The target was Blc, a bacterial outer membrane lipoprotein.

Target sequence: MKKLLFLCVLVLAGCVGRPENIVPVSNFDTTRYLGKWYEIARLDHSFERGLSHVTADYSLRQDGGLKVLNRGYKDADAVWKDAEGKAYFVDKKDVGYLKVSFFGPFYGSYIVFDLDQQNYSYSMISGPDKSYFWLLSRTPTMDPALQQRLIEKAAGLGFDTSKLIYVKQN

Starting minibinder, 65 residues: SLIEMMREYVEKFKKKAKEYGLSDETQRKIDELAEKLEKQEEPTQEDFETFMELGMIIKEYDQKQ

Folding the sequences together gives this model.
């Protein structure tokens, strides 16, 4: 009874879904993905609303997952905000399909669907549906032509790029 | 169930929000979500985002003590 209820709860916490046409990258190398990423663009949600200078920092946990440290500057209040979370692979560790939690046992999808496989210099992430999108870069700015091509790719996959927030990183 | 788990956490949010003296707006958000979950309404994506935001606020204040 208790074990069955526990399993049902884990399945029903299904914020770890994947949009039909969003395919996680293969050959994902966790070690190369660690460290600091700058958020270049996002589809906005309440947890990031009004934030500039947004970064994510990924490091290894002893349990095989990732520690997630998100930081952003809330201009209206002139304060830094941070959030610490944990991430785990939904399937294999070489597939860019993770789940992230910032609170309790509640997870959301983190799907790396486009990644610079040569240099790990940029990453595009989807959440459980296409209202969740991030473009991350190792540098606070990107080559404008590359950025435009990545945004066009996201639009072709069905993300509403007309609603993107381009994050101030200066 | 997810609704039952969320309802248990929201009751803790209520107590913590009063203890920490969180804003009237934050307490109203907690009460609104609690009412929806009591009615067994399926939470929307926005409801879940609100729930997670509230949880992170409480977590931040727990760390300050």
């Amino acid at each position: 009874m208790k074990k069955l209820l526990f399993l049902c709860v884990l399945v029903l916490a299904g914020c770890v879904g994947r949009p039909e046409n969003i395919v996680p990258v293969s050959n994902f190398d966790t070690t190369r993905y660690l460290g600091k990423w700058y958020e270049i663009a996002r589809l906005d949600h309440s947890f990031e609303r009004g934030l500039s200078h947004v970064t994510a920092d990924y490091s290894l946990r002893q349990d095989g997952g990732l520690k997630v440290l998100n930081r952003g500057y809330k201009d209206a209040d002139a304060v830094w905000k941070d959030a610490e979370g944990k991430a785990y692979f939904v399937d294999k560790k070489d597939v860019g399909y993770l789940k992230v939690s910032f609170f309790g046992p509640f997870y959301g999808s983190y799907i790396v669907f486009d990644l610079d496989q040569q240099n790990y210099s940029y990453s595009m992430i989807s959440g459980p549906d296409k209202s969740y999108f991030w473009l991350l870069s190792r540098t606070p700015t990107m080559d404008p032509a590359l950025q435009q091509r990545l945004i066009e790719k996201a639009a072709g996959l069905g993300f509403d790029t007309s609603k993107l927030i381009y994050v101030k990183q200066n | 169930s997810l609704i039952e788990m969320m309802r248990e956490y929201v009751e803790k949010f209520k107590k913590k929000a009063k203890e920490y003296g969180l804003s009237d707006e934050t307490q109203r958000k907690i009460d609104e979500l609690a009412e929806k979950l009591e009615k067994q309404e399926e939470p929307t994506q926005e409801d879940f985002e609100t729930f997670m935001e509230l949880g992170m606020i409480i977590k931040e204040y727990d760390q300050k003590q």

The site lay mostly in loops. Target residues F102, F103, P105 and F106 formed a hydrophobic patch, against which binder helices 1 and 3 packed. Target H45, S131 and Y132 offered hydrogen bonds to helix 3. Structures and outcomes alike were computed: a prediction, not an assay, decided each verdict. A script chose the mutations, always in the binder, and applied them to the incumbent, the best design so far.

Trial 1 combined M5W and M56I. M5, on helix 1, had packed against target P105 and F106, and M56, on helix 3, against target F102. The predicted verdict was an impaired binder. The variant could not be placed reliably on the target. Flexible methionines may have fitted the patch better than a bulky indole or a branched isoleucine.

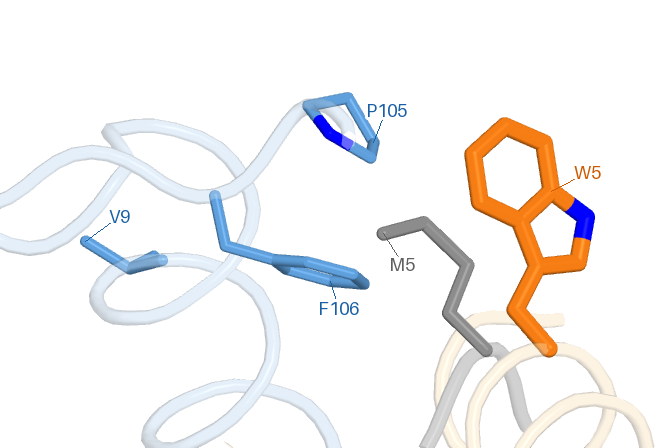
M5W, with the old side chain in gray, the new one in orange, and target V9, P105 and F106 in blue. Dashes in these pictures mark polar contacts in a single prediction; a bond that most other predictions lack is treated as absent in the text.

Trial 2 made M5Q and F13L on helix 1, where M5 had rested on target P105 and F106, and F13 on target F103. The pair was expected to lower affinity. No dependable pose emerged. A polar amide beside the hydrophobic patch or the loss of an aromatic ring could have been responsible.

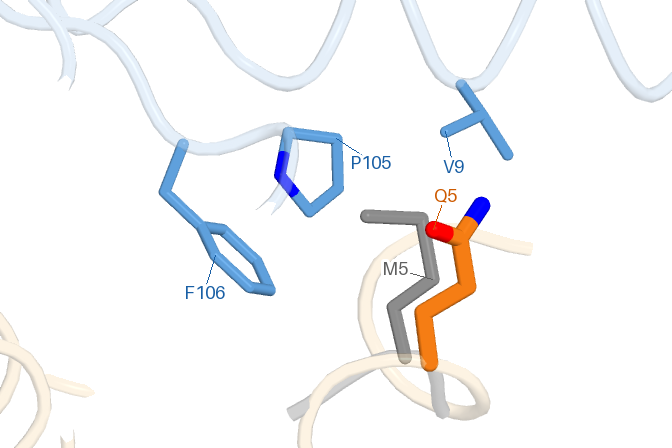
M5Q near target V9, P105 and F106, with the variant laid onto the earlier design's pose.

Trial 3 paired L37F on helix 2 with F48W on helix 3. L37 had made no consistent target contact, while F48 had lain against target C15 and F106. Predicted binding improved, and both mutations were carried forward. W48 packed against target F106, and F37 stayed out of the interface. The broader indole may have suited the aromatic patch, but the contacts did not explain the gain, and an effect of F37 on the fold remained possible.

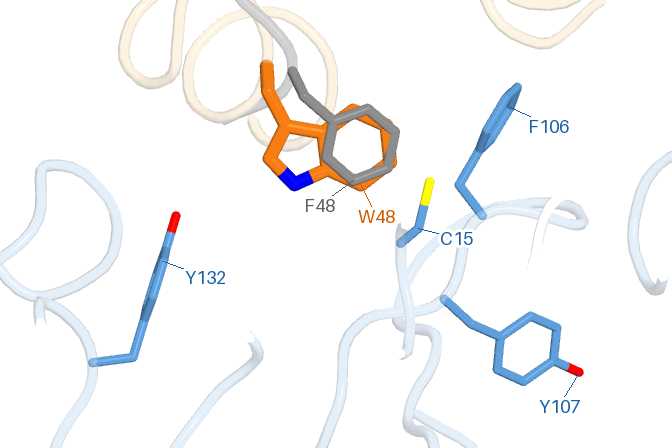
F48W with target C15, F106, Y107 and Y132.

Trial 4 introduced E53V and G55Y on helix 3. E53 had packed against target S46 and F47, hydrogen bonding to the serine and the F47 backbone. G55 had only grazed target F103. The variant showed far poorer predicted binding, and its placement was uncertain. Valine could not supply those hydrogen bonds, and tyrosine probably needed more room than the glycine position offered.

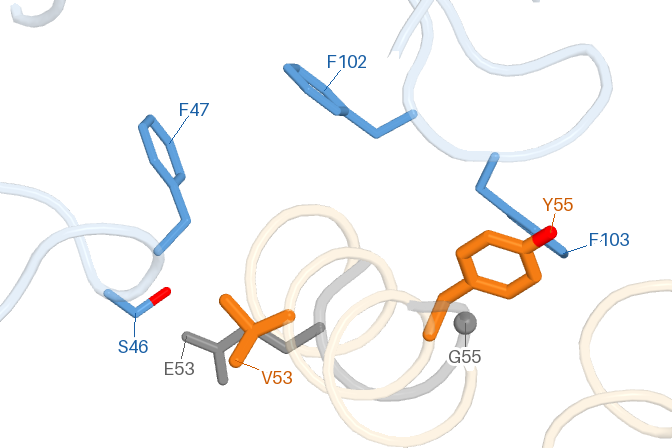
E53V and G55Y with target S46, F47, F102 and F103.

Trial 5 tested Q45W and E53L. Q45, on helix 3, had hydrogen bonded to target H45 and S131 and leaned on Y132, while E53 had engaged target S46 and F47. The computed verdict was a weaker binder. W45 packed against target P128 and Y132 and bonded to D129, whereas L53 hardly reached F47. Binder M52 and M56 gained contact with target F47, but binder Y9 lost target P105. The new packing perhaps failed to repay the lost hydrogen bonds, though neither mutation could be blamed alone.

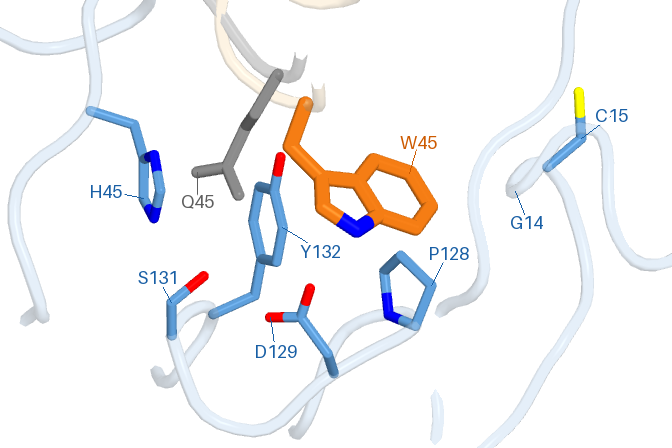
Q45W with target H45, P128, D129, S131 and Y132.

Trial 6 made L2T and G55A. L2, on helix 1, had packed against target L12 and F106, and G55 had skimmed target F103. These mutations were expected to reduce affinity. T2 only brushed target V9, A13 and G14, while A55 pressed on F103. The pose shifted, costing binder Q45 its packing with target Y132, and binder E49 its packing with H45 and bond to Y132. Losing the leucine or adding even a methyl at position 55 may have displaced the helices.

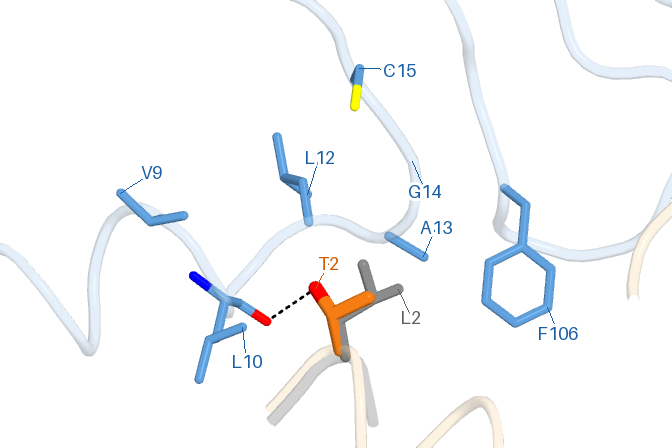
L2T with target V9, L12, A13, G14 and F106.

Trial 7 brought W48A and F51L to two helix 3 aromatics that had both rested on target F106. Modelled binding deteriorated sharply versus the incumbent. A48 scarcely reached target F106 and Y107, although L51 kept its contact. In the shifted pose, binder M52 gained target S101, but binder L2 and M5 lost F106, and Q45 lost Y132. The two large rings together had probably seated the whole interface.

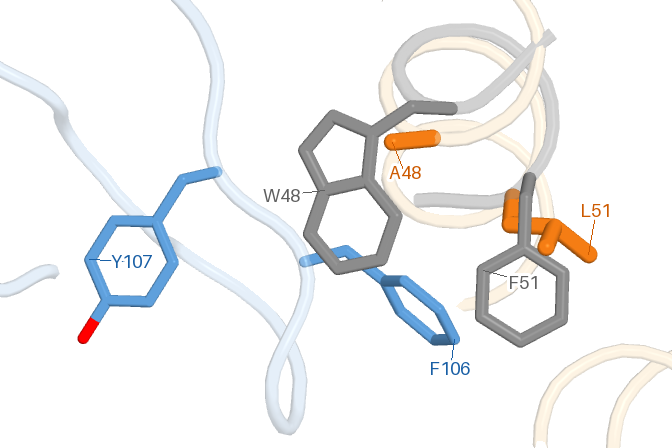
W48A and F51L near target F106 and Y107, with the old binder laid onto the new pose.

Trial 8 combined E49R and E53F. E49, on helix 3, had hydrogen bonded to target H45, S46 and Y132, and E53 to target S46 and the F47 backbone. The variant showed much poorer computed binding and had no reliable pose. The likely problem was that neither arginine nor phenylalanine could accept hydrogen bonds as the carboxylates had.

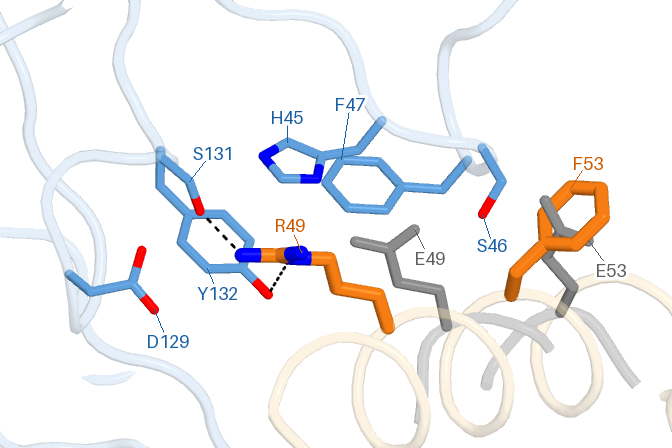
E49R and E53F with target H45, S46, F47 and Y132.

Trial 9 introduced Q45E and K59E on helix 3. Q45 had bonded to target H45 and S131, and K59 to the backbone of target E84 and F102. The predicted verdict was a roughly equivalent binder, so the incumbent stayed. E45 sat near the like charge of target D129, and E59 lay against F103. The pose moved, breaking the bond from binder E49 to target Y132, while binder Y9, F51 and M56 gained target G104, F103 and F47, respectively. Added packing may have offset the polar losses.

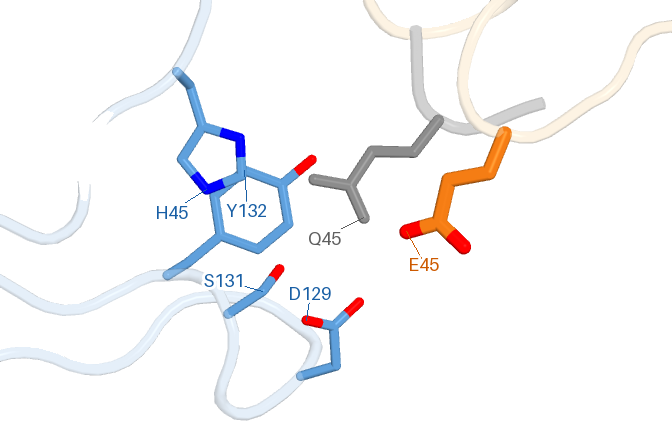
Q45E with target H45, D129, S131 and Y132.

Trial 10 paired E49H with F51I. E49 had bonded to target H45, S46 and Y132, and F51 had packed against target F106. The pair was expected to lower affinity greatly. No trustworthy pose was found. Histidine probably could not reproduce the glutamate's network, and isoleucine may have covered F106 less well than a ring.

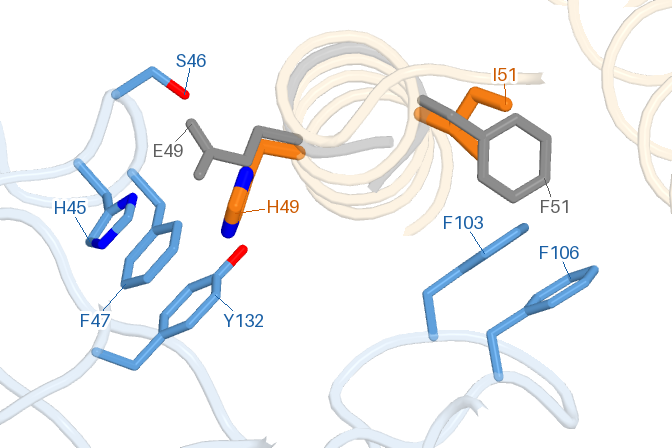
E49H and F51I near target H45, S46, F106 and Y132, with the variant laid onto the earlier design's pose.

Trial 11 made M5L and Q45N. M5 had touched target F106, while Q45 had bonded to target H45 and S131 and rested on Y132. Predicted binding improved, and this variant became the incumbent. L5 kept the F106 contact. N45 retained target S131 and Y132 but bonded to D129 in place of H45. The shorter neutral amide may have fitted this polar corner better, or leucine may have steadied helix 1, but the trial could not separate the two.

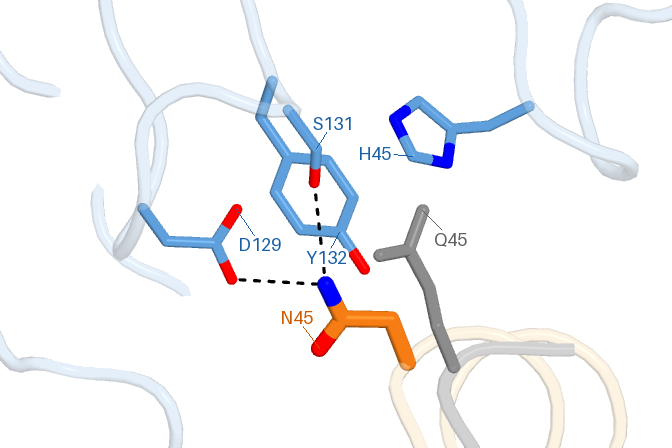
Q45N with target H45, D129, S131 and Y132.

Trial 12 tested E53H and G55R. In the new incumbent, E53 had only brushed target S46, and G55 target F103. The variant showed far poorer modelled binding and could not be positioned with confidence. Since E53 had little contact to lose, a long, charged arginine beside the hydrophobic patch seemed the likelier cause.

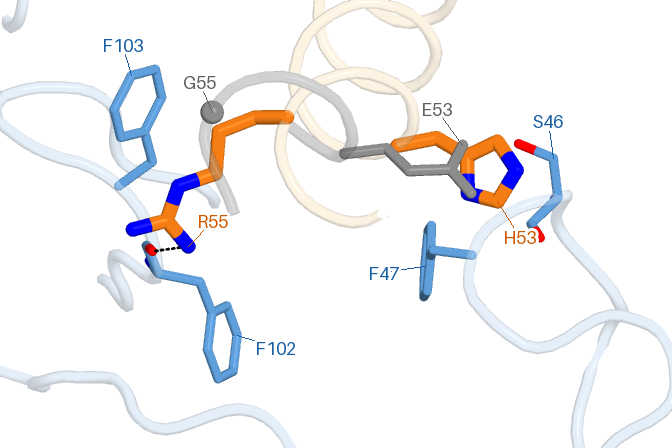
E53H and G55R with target S46, F47, F102 and F103.

Trial 13 combined M6F and G55H. M6, on helix 1, had packed against target F106, and G55 had lain just within reach of target F103. The computed verdict was a severely impaired binder. F6 and H55 packed against those same partners, but the pose shifted. Binder L5, F51 and M52 gained target P105, F103 and F102, respectively. Meanwhile binder W48 and M52 lost F106, and E49 lost its bond to the S46 backbone. The extra bulk seemed to have levered helix 3 out of place.

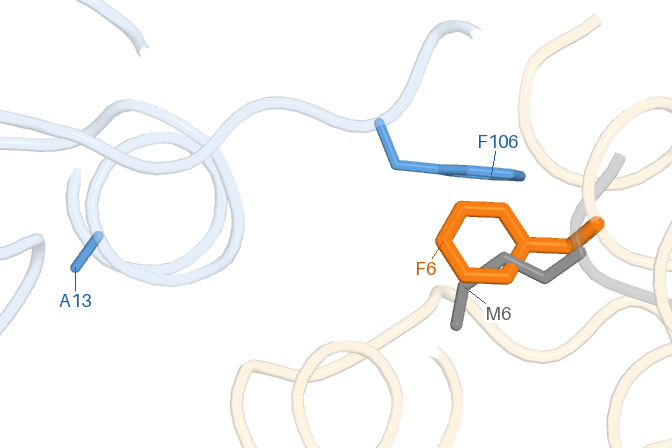
M6F with target A13 and F106.

Trial 14 introduced D31N and E53L. D31, on helix 2, had made no lasting target contact, and E53 had grazed target S46. The mutations were expected to raise affinity, and both were kept. N31 remained outside the interface, while L53 packed against target S46 and F47. Hydrophobic contact with F47 was the plausible gain, though D31N may have contributed. E53L had also appeared in trial 5, which suggested that its value depended on the accompanying residues.

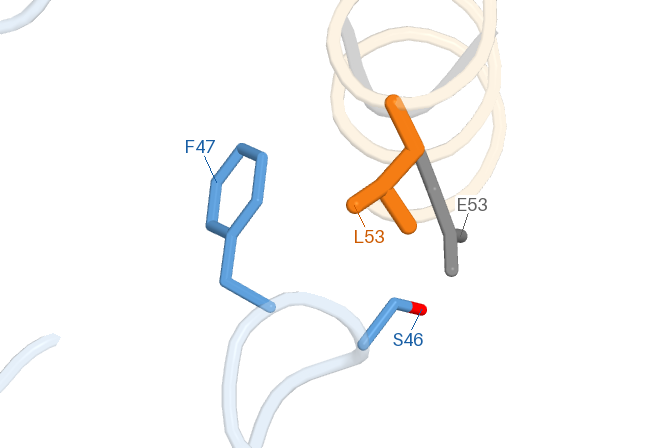
E53L with target S46 and F47.

Trial 15 made E60K and K64Q near the end of helix 3, where neither residue had consistently touched the target. Predicted binding held about steady, and the incumbent was retained. The new residues made no regular contact either, so these charges were probably too far from the target to matter.

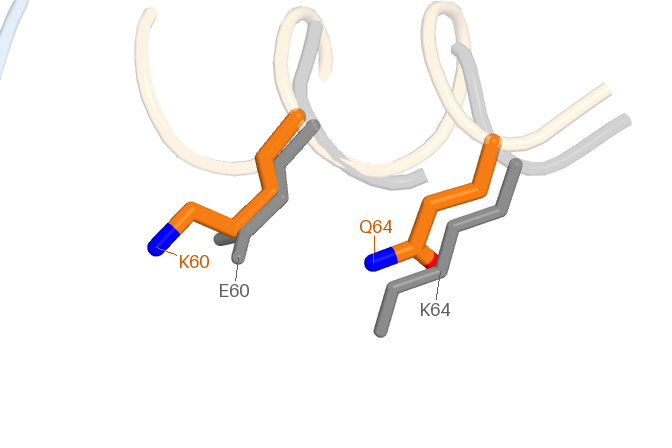
E60K and K64Q, with no target residue close enough to be drawn.

Trial 16 paired E46T with G55M on helix 3. Binder E46 had lightly touched target S46, as G55 had target F103. The variant showed much poorer predicted binding, with no credible pose. Crowding at position 55 was again the suspect, although E46T could not be cleared.

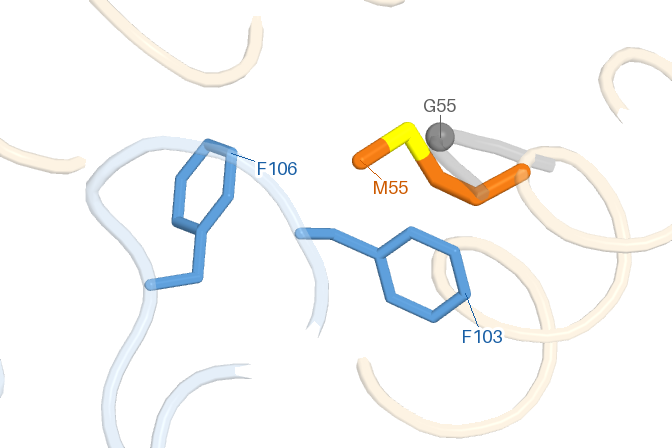
G55M with target F103 and F106.

Trial 17 tested W48R and L53F. W48 had packed against target C15, F106 and Y107, and L53 against target S46 and F47. The predicted verdict was a greatly impaired binder. R48 found no stable partner, and F53 kept only F47. Binder N45 lost its bond to target S131, and E49 its bonds to S46, although N45 gained target P128 and M56 gained A83. Replacing a well-packed indole with a charged group was probably the larger cost.

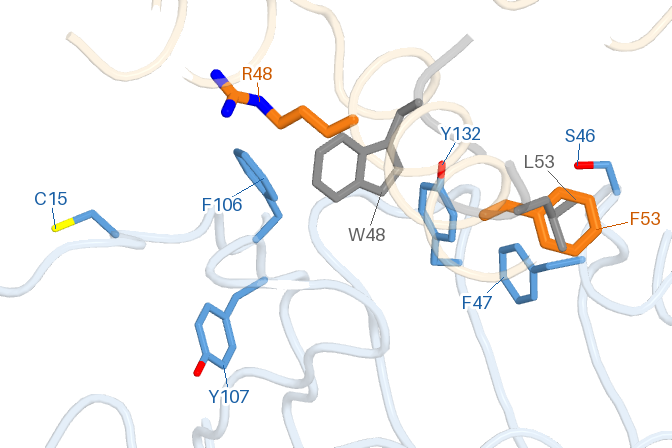
W48R and L53F with target C15, S46, F47, F106 and Y107.

The best design overall came from trial 14 and carried M5L, D31N, L37F, Q45N, F48W and E53L. It was predicted to bind far better than the start, with a confidently modelled interface.

Final sequence: SLIELMREYVEKFKKKAKEYGLSDETQRKINELAEKFEKQEEPTNEDWETFMLLGMIIKEYDQKQ

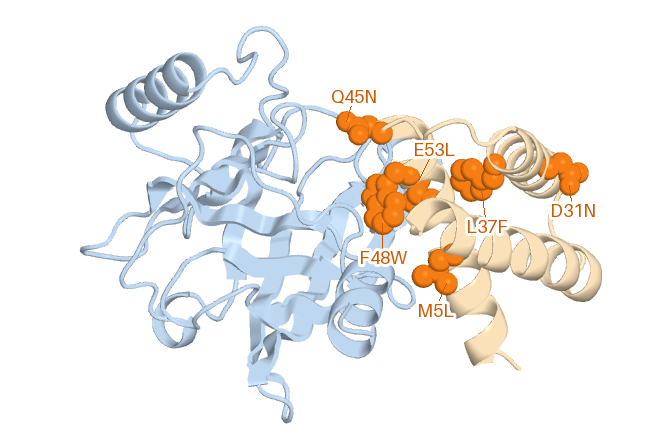
The whole final complex, with the target in pale blue, the binder in pale orange, and side chains that differ from the start as orange spheres.

The predictions favored a binder that surrounded the target's aromatic loop with hydrophobic side chains. Binder L2, L5, M6, Y9, W48, F51 and M52 gathered around target F106, while Y9, F13 and M52 covered target F103. Binder M56 packed against target F102, and K59 bonded to its backbone. The best designs had large aromatics at 48 and 51, and leucine at 53 could extend the packing to target F47. At the polar edge, the predictions favored a short amide at binder position 45, facing target D129 and S131, and glutamate at 49, bonding to target S46 and Y132.

They disfavored small or charged residues at 48, arginine or histidine at 49, polar residues at 2 and 5, and tryptophan at 5. Glycine appeared best at 55, since every variant with a side chain there fared worse, and far worse when it was larger than alanine. Because all mutations came in pairs, these preferences for individual positions remained inferences.